# Fitting a minibinder to an antirepressor C-terminal domain

The most distinctive residue of this site is a phenylalanine on a glycine-rich loop, next to a strand and a helix bearing both charged and hydrophobic side chains. The target is an antirepressor protein C-terminal domain-containing protein from Alphaproteobacteria, and the sequence may cover just one domain. All structures and binding outcomes here were computed, and none came from an assay.

Target sequence: MTTLHALGINPSDLMNAQQDLILMLKGNSCAWKVPRGWRTKRPGKDFQPRTGESLIRQQLASVHFGKGSPRLVLTSAGEEMATAIEAARRSRKGRAA

Starting binder sequence: SEEEEDLIRNVYILLDGSEYLPKIRELVRMLREGILSAEEVAERAYRLYLERSEEIEREENDN

Co-folded model of the target and the binder:
């Protein structure tokens, strides 16, 4: 198990789409592989293939095989990053400057 | 088996592209012949997926 600290990645190192996908994965548990990339169900949203690929390369998400299409799922480090993103976004709202 | 067919379907979905068909067919053959386990096939498919992504990123950066 790799911790977020060991990876040395901060929320500011991620593009907005990557942050959005991480938060959607936390809320949806997974995203499904579709022709246009990765799709969540609640709410339904499609993310570009390279957004998911970037999370995989950074070890923030991984692909699980099973029934239906492959699923993109947060790793332990990805779960920690979701928490950090939420905290960072809360801090920015409080400093709306 | 159903588990093998599910894995095969997932591999085809993950590696959606004609350029991978020969490699996917080889992985499927090895799985069905018992040369590779389901886990080994999944790992190889995953690596191919990441290699494709690197190639696409380099091409976009070069342009």
């Amino acid at each position: 198990m790799t911790t977020l600290h060991a990876l040395g990645i901060n929320p500011s190192d991620l593009m907005n789409a990557q942050q959005d996908l991480i938060l959607m994965l936390k809320g949806n548990s997974c995203a499904w592989k579709v022709p246009r990339g990765w799709r969540t169900k609640r709410p339904g949203k499609d993310f570009q293939p390279r957004t998911g690929e970037s999370l995989i390369r950074q070890q923030l998400a991984s692909v699980h095989f099973g029934k239906g299409s492959p699923r993109l799922v947060l790793t332990s480090a990805g779960e920690e990053m979701a928490t950090a993103i939420e905290a960072a976004r809360r801090s920015r709202k409080g400093r709306a400057a | 088996s159903e588990e093998e067919e599910d894995l095969i379907r997932n591999v085809y979905i993950l590696l959606d592209g004609s350029e991978y068909l020969p490699k996917i067919r080889e992985l499927v053959r090895m799985l069905r012949e018992g040369i590779l386990s389901a886990e080994e096939v999944a790992e190889r498919a995953y690596r191919l997926y990441l290699e494709r992504s690197e190639e696409i990123e380099r091409e976009e950066n070069d342009n």

The 63-residue binder began with helix 1 along the target's F65–P70 loop and helix 3 across the target's W38, E53, I56, R57 and V63. Each design was made from the best so far, the incumbent, and compared with it.

## Helix 3 and the edge of the loop

Versus the starting binder, the E60D design was predicted to bind about equally well. Near the end of helix 3, E60 had formed a salt bridge with the target's R50, which the shorter aspartate did not keep. That bridge seemed to contribute little, and the starting binder remained the incumbent.

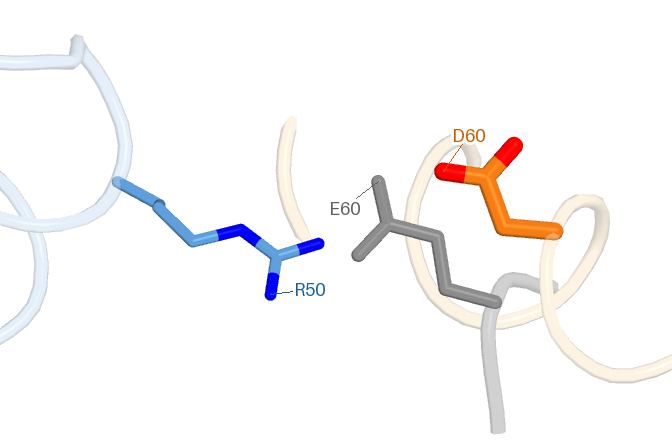
E60D near the target's R50, with the old side chain in gray, the new one in orange and target residues in blue. Throughout, dashed lines are the polar contacts of just the one model drawn; only those that persist from model to model count as bonds in the text.

With A42S introduced, the prediction was looser binding. The methyl group of A42, on helix 3, had rested against the target's F65, and the serine design could not be placed on the target with confidence. An added hydroxyl may have been too bulky or too polar beside that ring. The replacement was dropped.

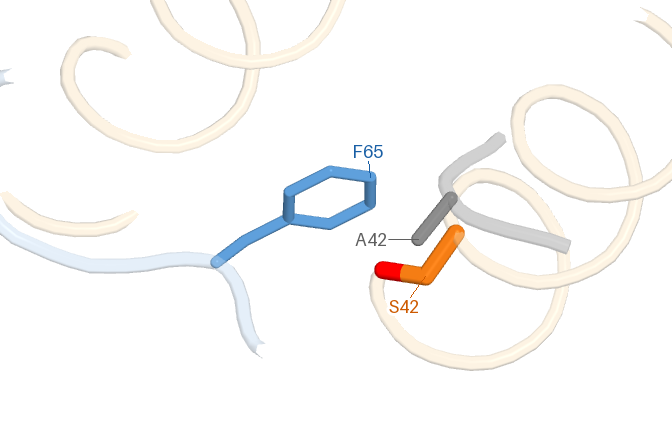
A42S beside the target's F65.

Owing to E40Q, A42G and Y46T together, the modelled complex strengthened greatly. Position 40 made no lasting contact with either side chain. G42 only grazed the target's F65, and where Y46 had leaned on the target's I56 and V63, threonine just brushed those residues and F65. The binder's Y49 gained contact with I56, while its E54 stopped lying against the target's R57. Smaller side chains may have let helix 3 settle better, though no single replacement could be credited. This design became the incumbent.

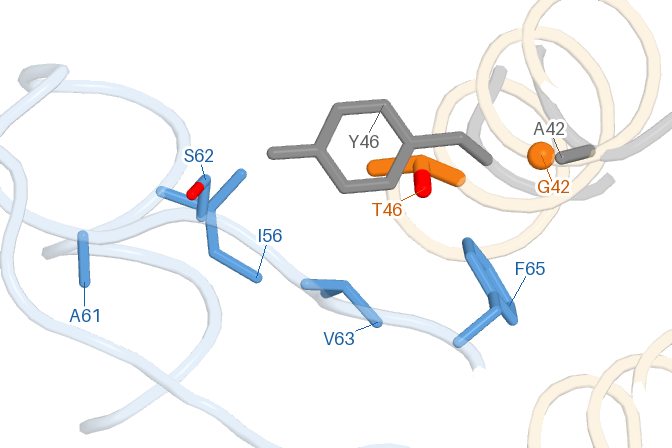
Y46T and A42G with the target's I56, A61, S62, V63 and F65.

N10W with S53P was, by prediction, a large impairment, and no reliable arrangement of the complex emerged. On helix 1, N10 had touched the target's F65, S69 and P70 and hydrogen-bonded to the backbone of G66 and G68. The binder's S53 had hydrogen-bonded to the target's E53. Tryptophan could have crowded the loop and proline could have disrupted helix 3, so either might have been responsible. Neither was kept.

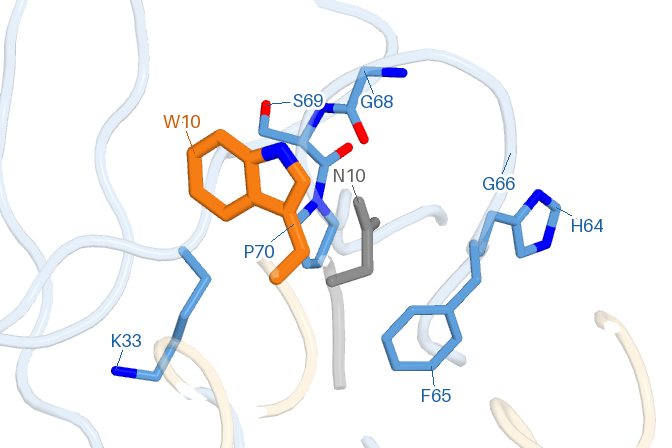
N10W with the target's K33, H64, F65, G66, G68, S69 and P70.

Against the incumbent, the D6L design was probably the weaker binder. D6, early in helix 1, had lain against the target's G66 and K67, whereas leucine found no stable partner. An acidic group near a lysine may have helped in this pose, with leucine offering nothing in exchange. Aspartate stayed.

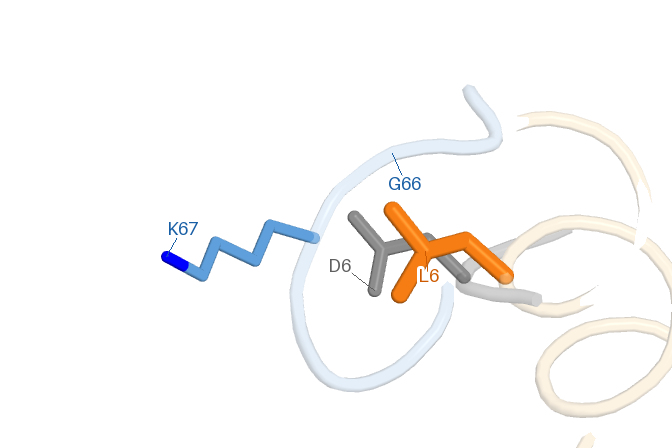
D6L near the target's G66 and K67.

## Helix 3 across W38 and E53

Introducing Y49Q gave looser binding in the model. The binder's tyrosine had spanned the target's K33, W38, E53 and I56, with hydrogen bonds to W38 and E53. Glutamine kept only the interactions with E53, and a new hydrogen bond from the binder's S53 to the target's R57 did not compensate. The broad aromatic surface was the likely loss, and Y49 was retained.

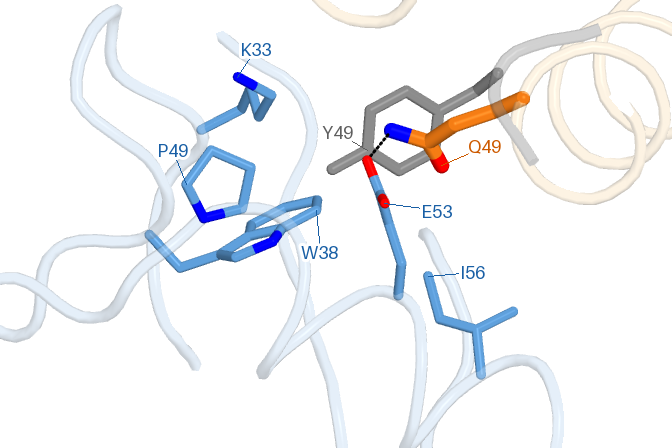
Y49Q with the target's K33, W38, P49, E53 and I56.

With N10T, Y49I and E54M combined, the predicted complex weakened sharply, and its geometry became uncertain. These replacements removed the amide that bonded to the target's loop, the ring beside its W38, and the charge that paired with its R57. The Y49Q result made the missing tyrosine a suspect, but the effects could not be separated. The incumbent stood.

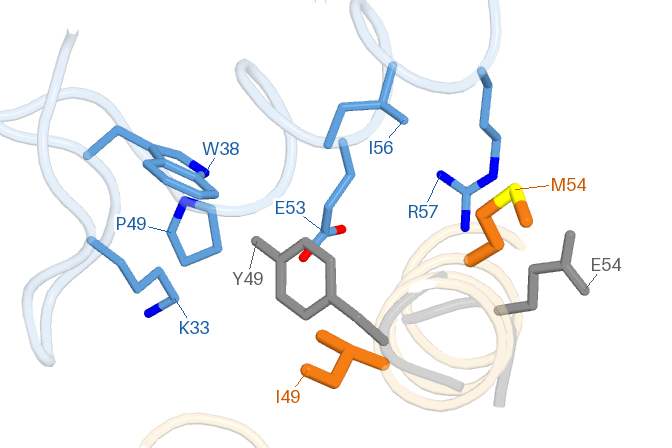
Y49I and E54M laid onto the earlier design's pose, with the target's K33, W38, P49, E53, I56 and R57.

S53G on this target was a probable improvement. The binder's serine had touched and hydrogen-bonded to the target's E53, while glycine only skimmed E53 and R57. Next door, the binder's E54 regained close contact with R57. Room for the two helices to meet was apparently worth more than the hydrogen bond, even though glycine usually makes a helix less stable. S53G was carried forward.

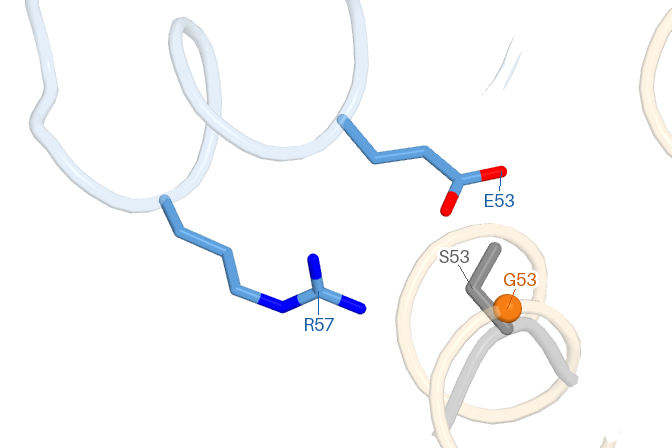
S53G opposite the target's E53 and R57.

## The binder's face toward F65

Compared with the new incumbent, the design carrying D6W, V11M and A45M was expected to bind about as well. Unlike leucine earlier, W6 preserved the contacts with the target's G66 and K67. M11 lost valine's light touch on the target's F65, M45 pressed on that ring more fully than alanine had, and the binder's N10 left the target's S69. Gains and losses may have cancelled, and nothing was adopted.

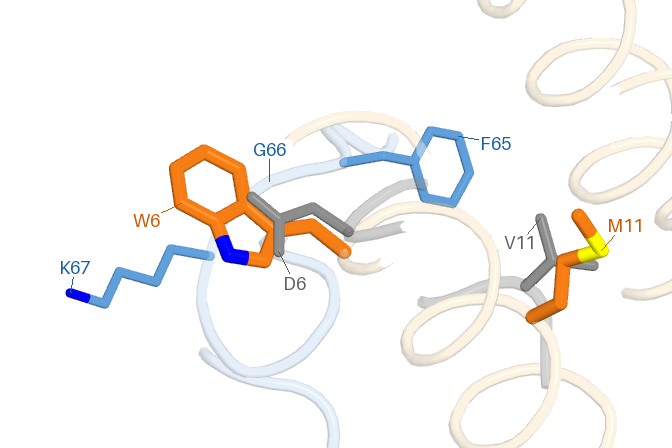
D6W and V11M near the target's F65, G66 and K67.

When A45S and G53H were introduced, computed binding became much looser. S45 grazed the target's F65 just as alanine had. H53 touched and hydrogen-bonded to the target's E53, and the binder's D6 lost the target's G66. As with serine, a bond from position 53 accompanied a poorer result than glycine gave, suggesting that this spot needed space. A polar group beside F65 could also have hurt. Both replacements were discarded.

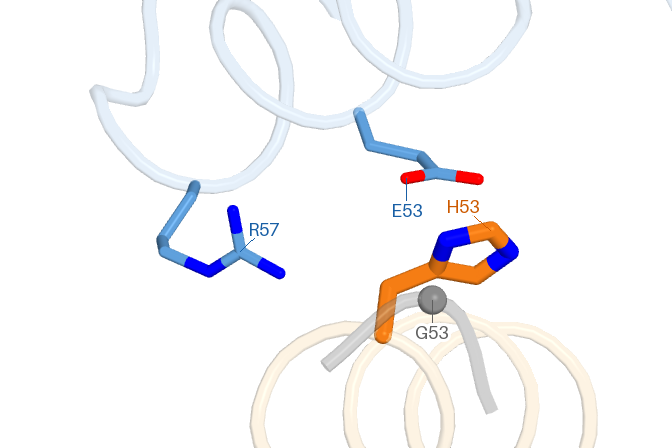
G53H opposite the target's E53 and R57.

Owing to N10T and E43Q, the complex was predicted to strengthen. T10 lay along the target's F65, G66, G68, S69 and P70, keeping the backbone hydrogen bond to G66 but not the one to G68. Position 43, on helix 3, had no regular partner before or after. The binder's V11 and A45 closed in on F65 and its L14 on P70, while its D6 left G66 and K67 and its I13 left S69. Snugger hydrophobic contact was a plausible explanation, and the pair entered the incumbent.

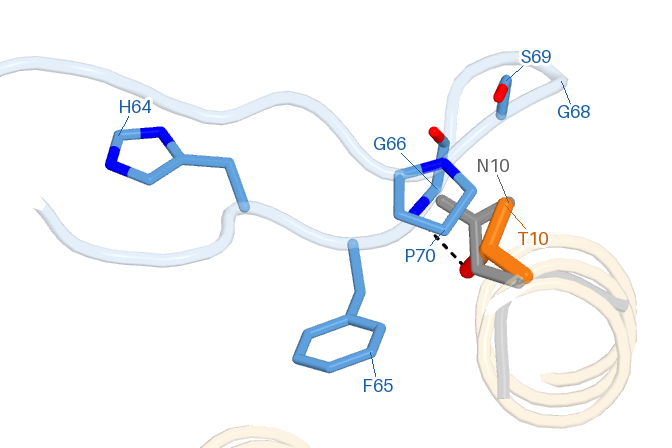
N10T with the target's H64, F65, G66, G68, S69 and P70.

T10N with V11I was a probable wash. Asparagine again bonded to the backbone of both G66 and G68 on the target, while I11 had less contact with F65 than valine. The binder's E2 gained a salt bridge with the target's K67, its D6 returned to G66 and its I13 to S69, but its L14 lost P70 and its A45 lost F65. Both small polar residues thus seemed workable at position 10, which cautioned against crediting threonine alone for the preceding gain. T10 and V11 stayed.

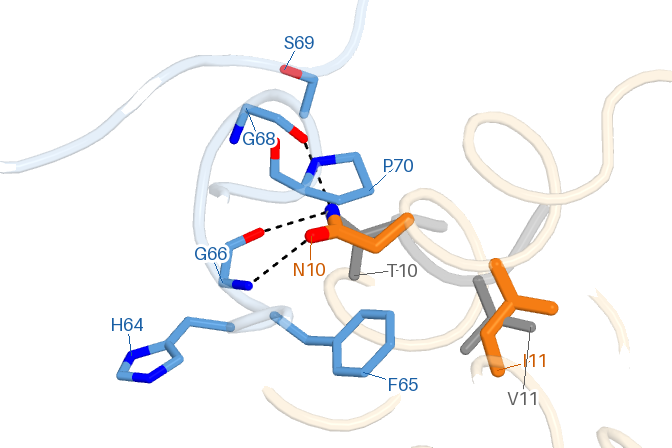
T10N and V11I with the target's H64, F65, G66, G68, S69 and P70.

## Helix 1 between the strands and the loop

Versus the incumbent, the L14F design was predicted to be a far weaker binder. L14 had nestled among the target's K33, W38, F65 and P70. Phenylalanine traded K33 for V63, and the binder's Y49 lost its contacts with K33 and W38, including the hydrogen bond to W38. The larger ring probably displaced the tyrosine from a surface the two positions shared. Leucine was kept.

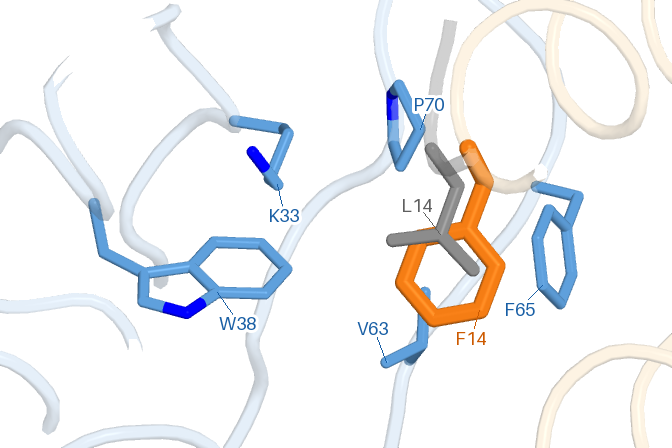
L14F with the target's K33, W38, V63, F65 and P70.

Introducing V11I, I13K and E54D loosened the modelled binding. I11 still met the target's F65, and D54 still paired with the target's R57. K13 kept isoleucine's contact with the target's P70 and added a hydrogen bond to the G68 backbone. The binder's D6 also reached G66 and bonded to the backbone of K67 and G68, and its E57 moved away from the target's like-charged E53. The visible cost was that the binder's T10 lost F65. These mostly favorable-looking contacts did not clearly explain the decline, and the incumbent held.

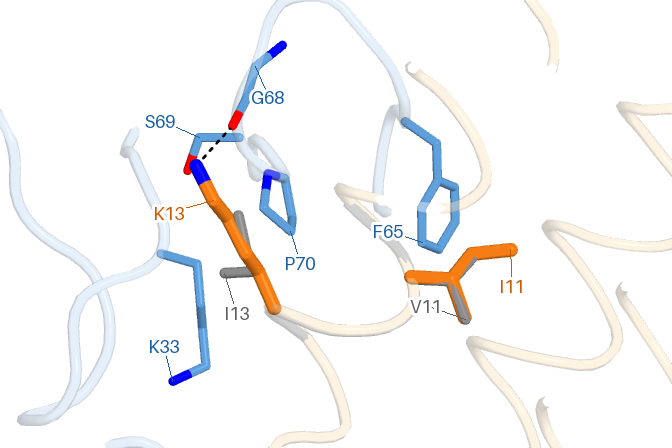
I13K and V11I with the target's K33, F65, G68, S69 and P70.

## The flank of F65 and the far half of helix 3

With L7Y, A45E and L50Y, the computed complex weakened severely, leaving no trustworthy binding mode. The binder's L7 and A45 had both touched the target's F65. Its L50 had lain across the target's E53, I56 and R57, with a backbone hydrogen bond to R57. Bulky rings in place of the leucines, or a charge against F65, could each have spoiled the fit. All were rejected.

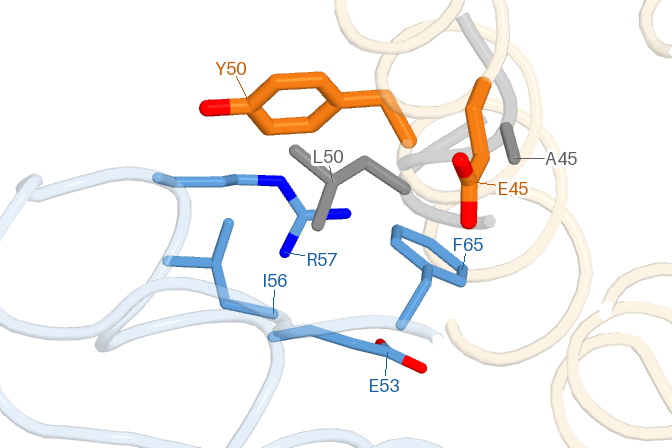
L50Y and A45E laid onto the earlier design's pose, with the target's E53, I56, R57 and F65.

N61A came out as a wash in the prediction. Neither asparagine nor alanine at this end of helix 3 engaged the target consistently, so there was presumably little to gain or lose. The incumbent was unchanged.

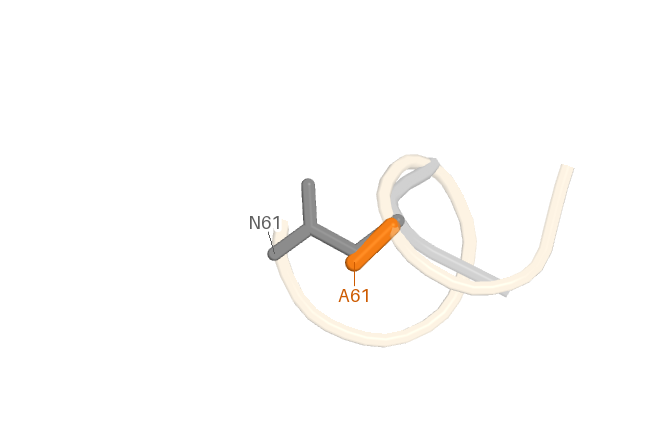
N61A, with no target residue close enough to be drawn.

Against the incumbent, the L50K design was expected to bind far more weakly, and it could not be positioned with confidence. The binder's leucine had covered the target's I56 and reached its E53 and R57. Lysine might have paired with E53, but more likely it gave up hydrophobic fit and put a positive charge near R57. L50 remained.

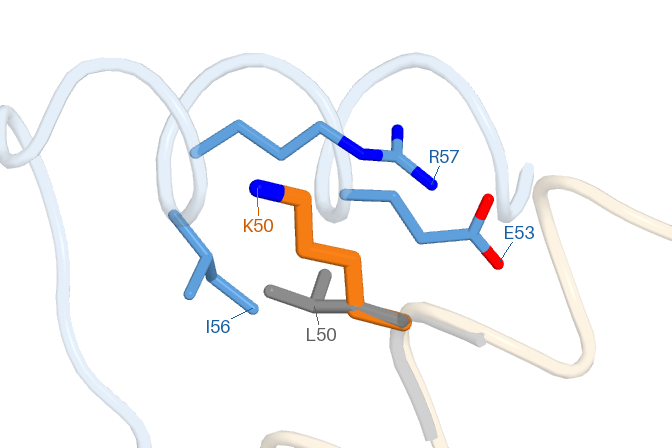
L50K laid onto the earlier design's pose, with the target's E53, I56 and R57.

## The whole interface

The best design carried N10T, E40Q, A42G, E43Q, Y46T and S53G. It was predicted to bind far better than the starting binder, with a confidently modelled interface.

Final binder sequence: SEEEEDLIRTVYILLDGSEYLPKIRELVRMLREGILSAEQVGQRATRLYLERGEEIEREENDN

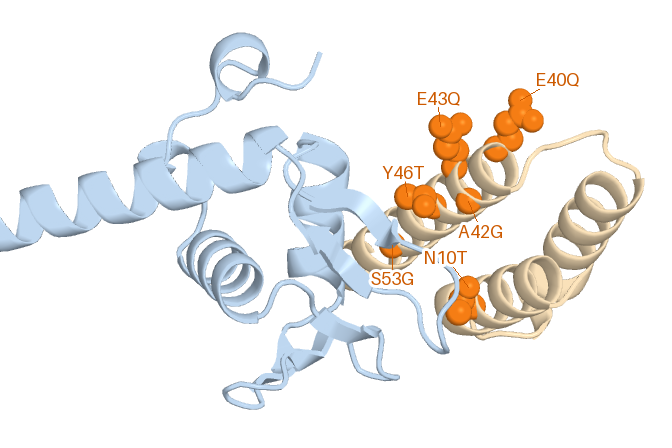
The final complex, with the target in pale blue, the binder in pale orange and side chains that differ from the start as orange spheres.

The predictions favored surrounding the target's F65 with modest hydrophobic side chains, the binder's L7, V11, L14 and A45, and setting a small polar residue, threonine or asparagine, at position 10 to bond with the loop backbone. They favored tyrosine at binder position 49 against the target's K33 and W38, with leucine at 14 leaving it room, and leucine at 50 over the target's I56. The binder's E54 paired with the target's R57, while the bridge from E60 to the target's R50 appeared dispensable.

Elsewhere on helix 3, the predictions favored leaving space: glycine at 53 and, as part of a combined change, glycine at 42 and threonine at 46. They argued against an aromatic ring at 14, serine at 42, glutamine at 49, lysine at 50, and adding hydrogen bonds at the expense of close fit.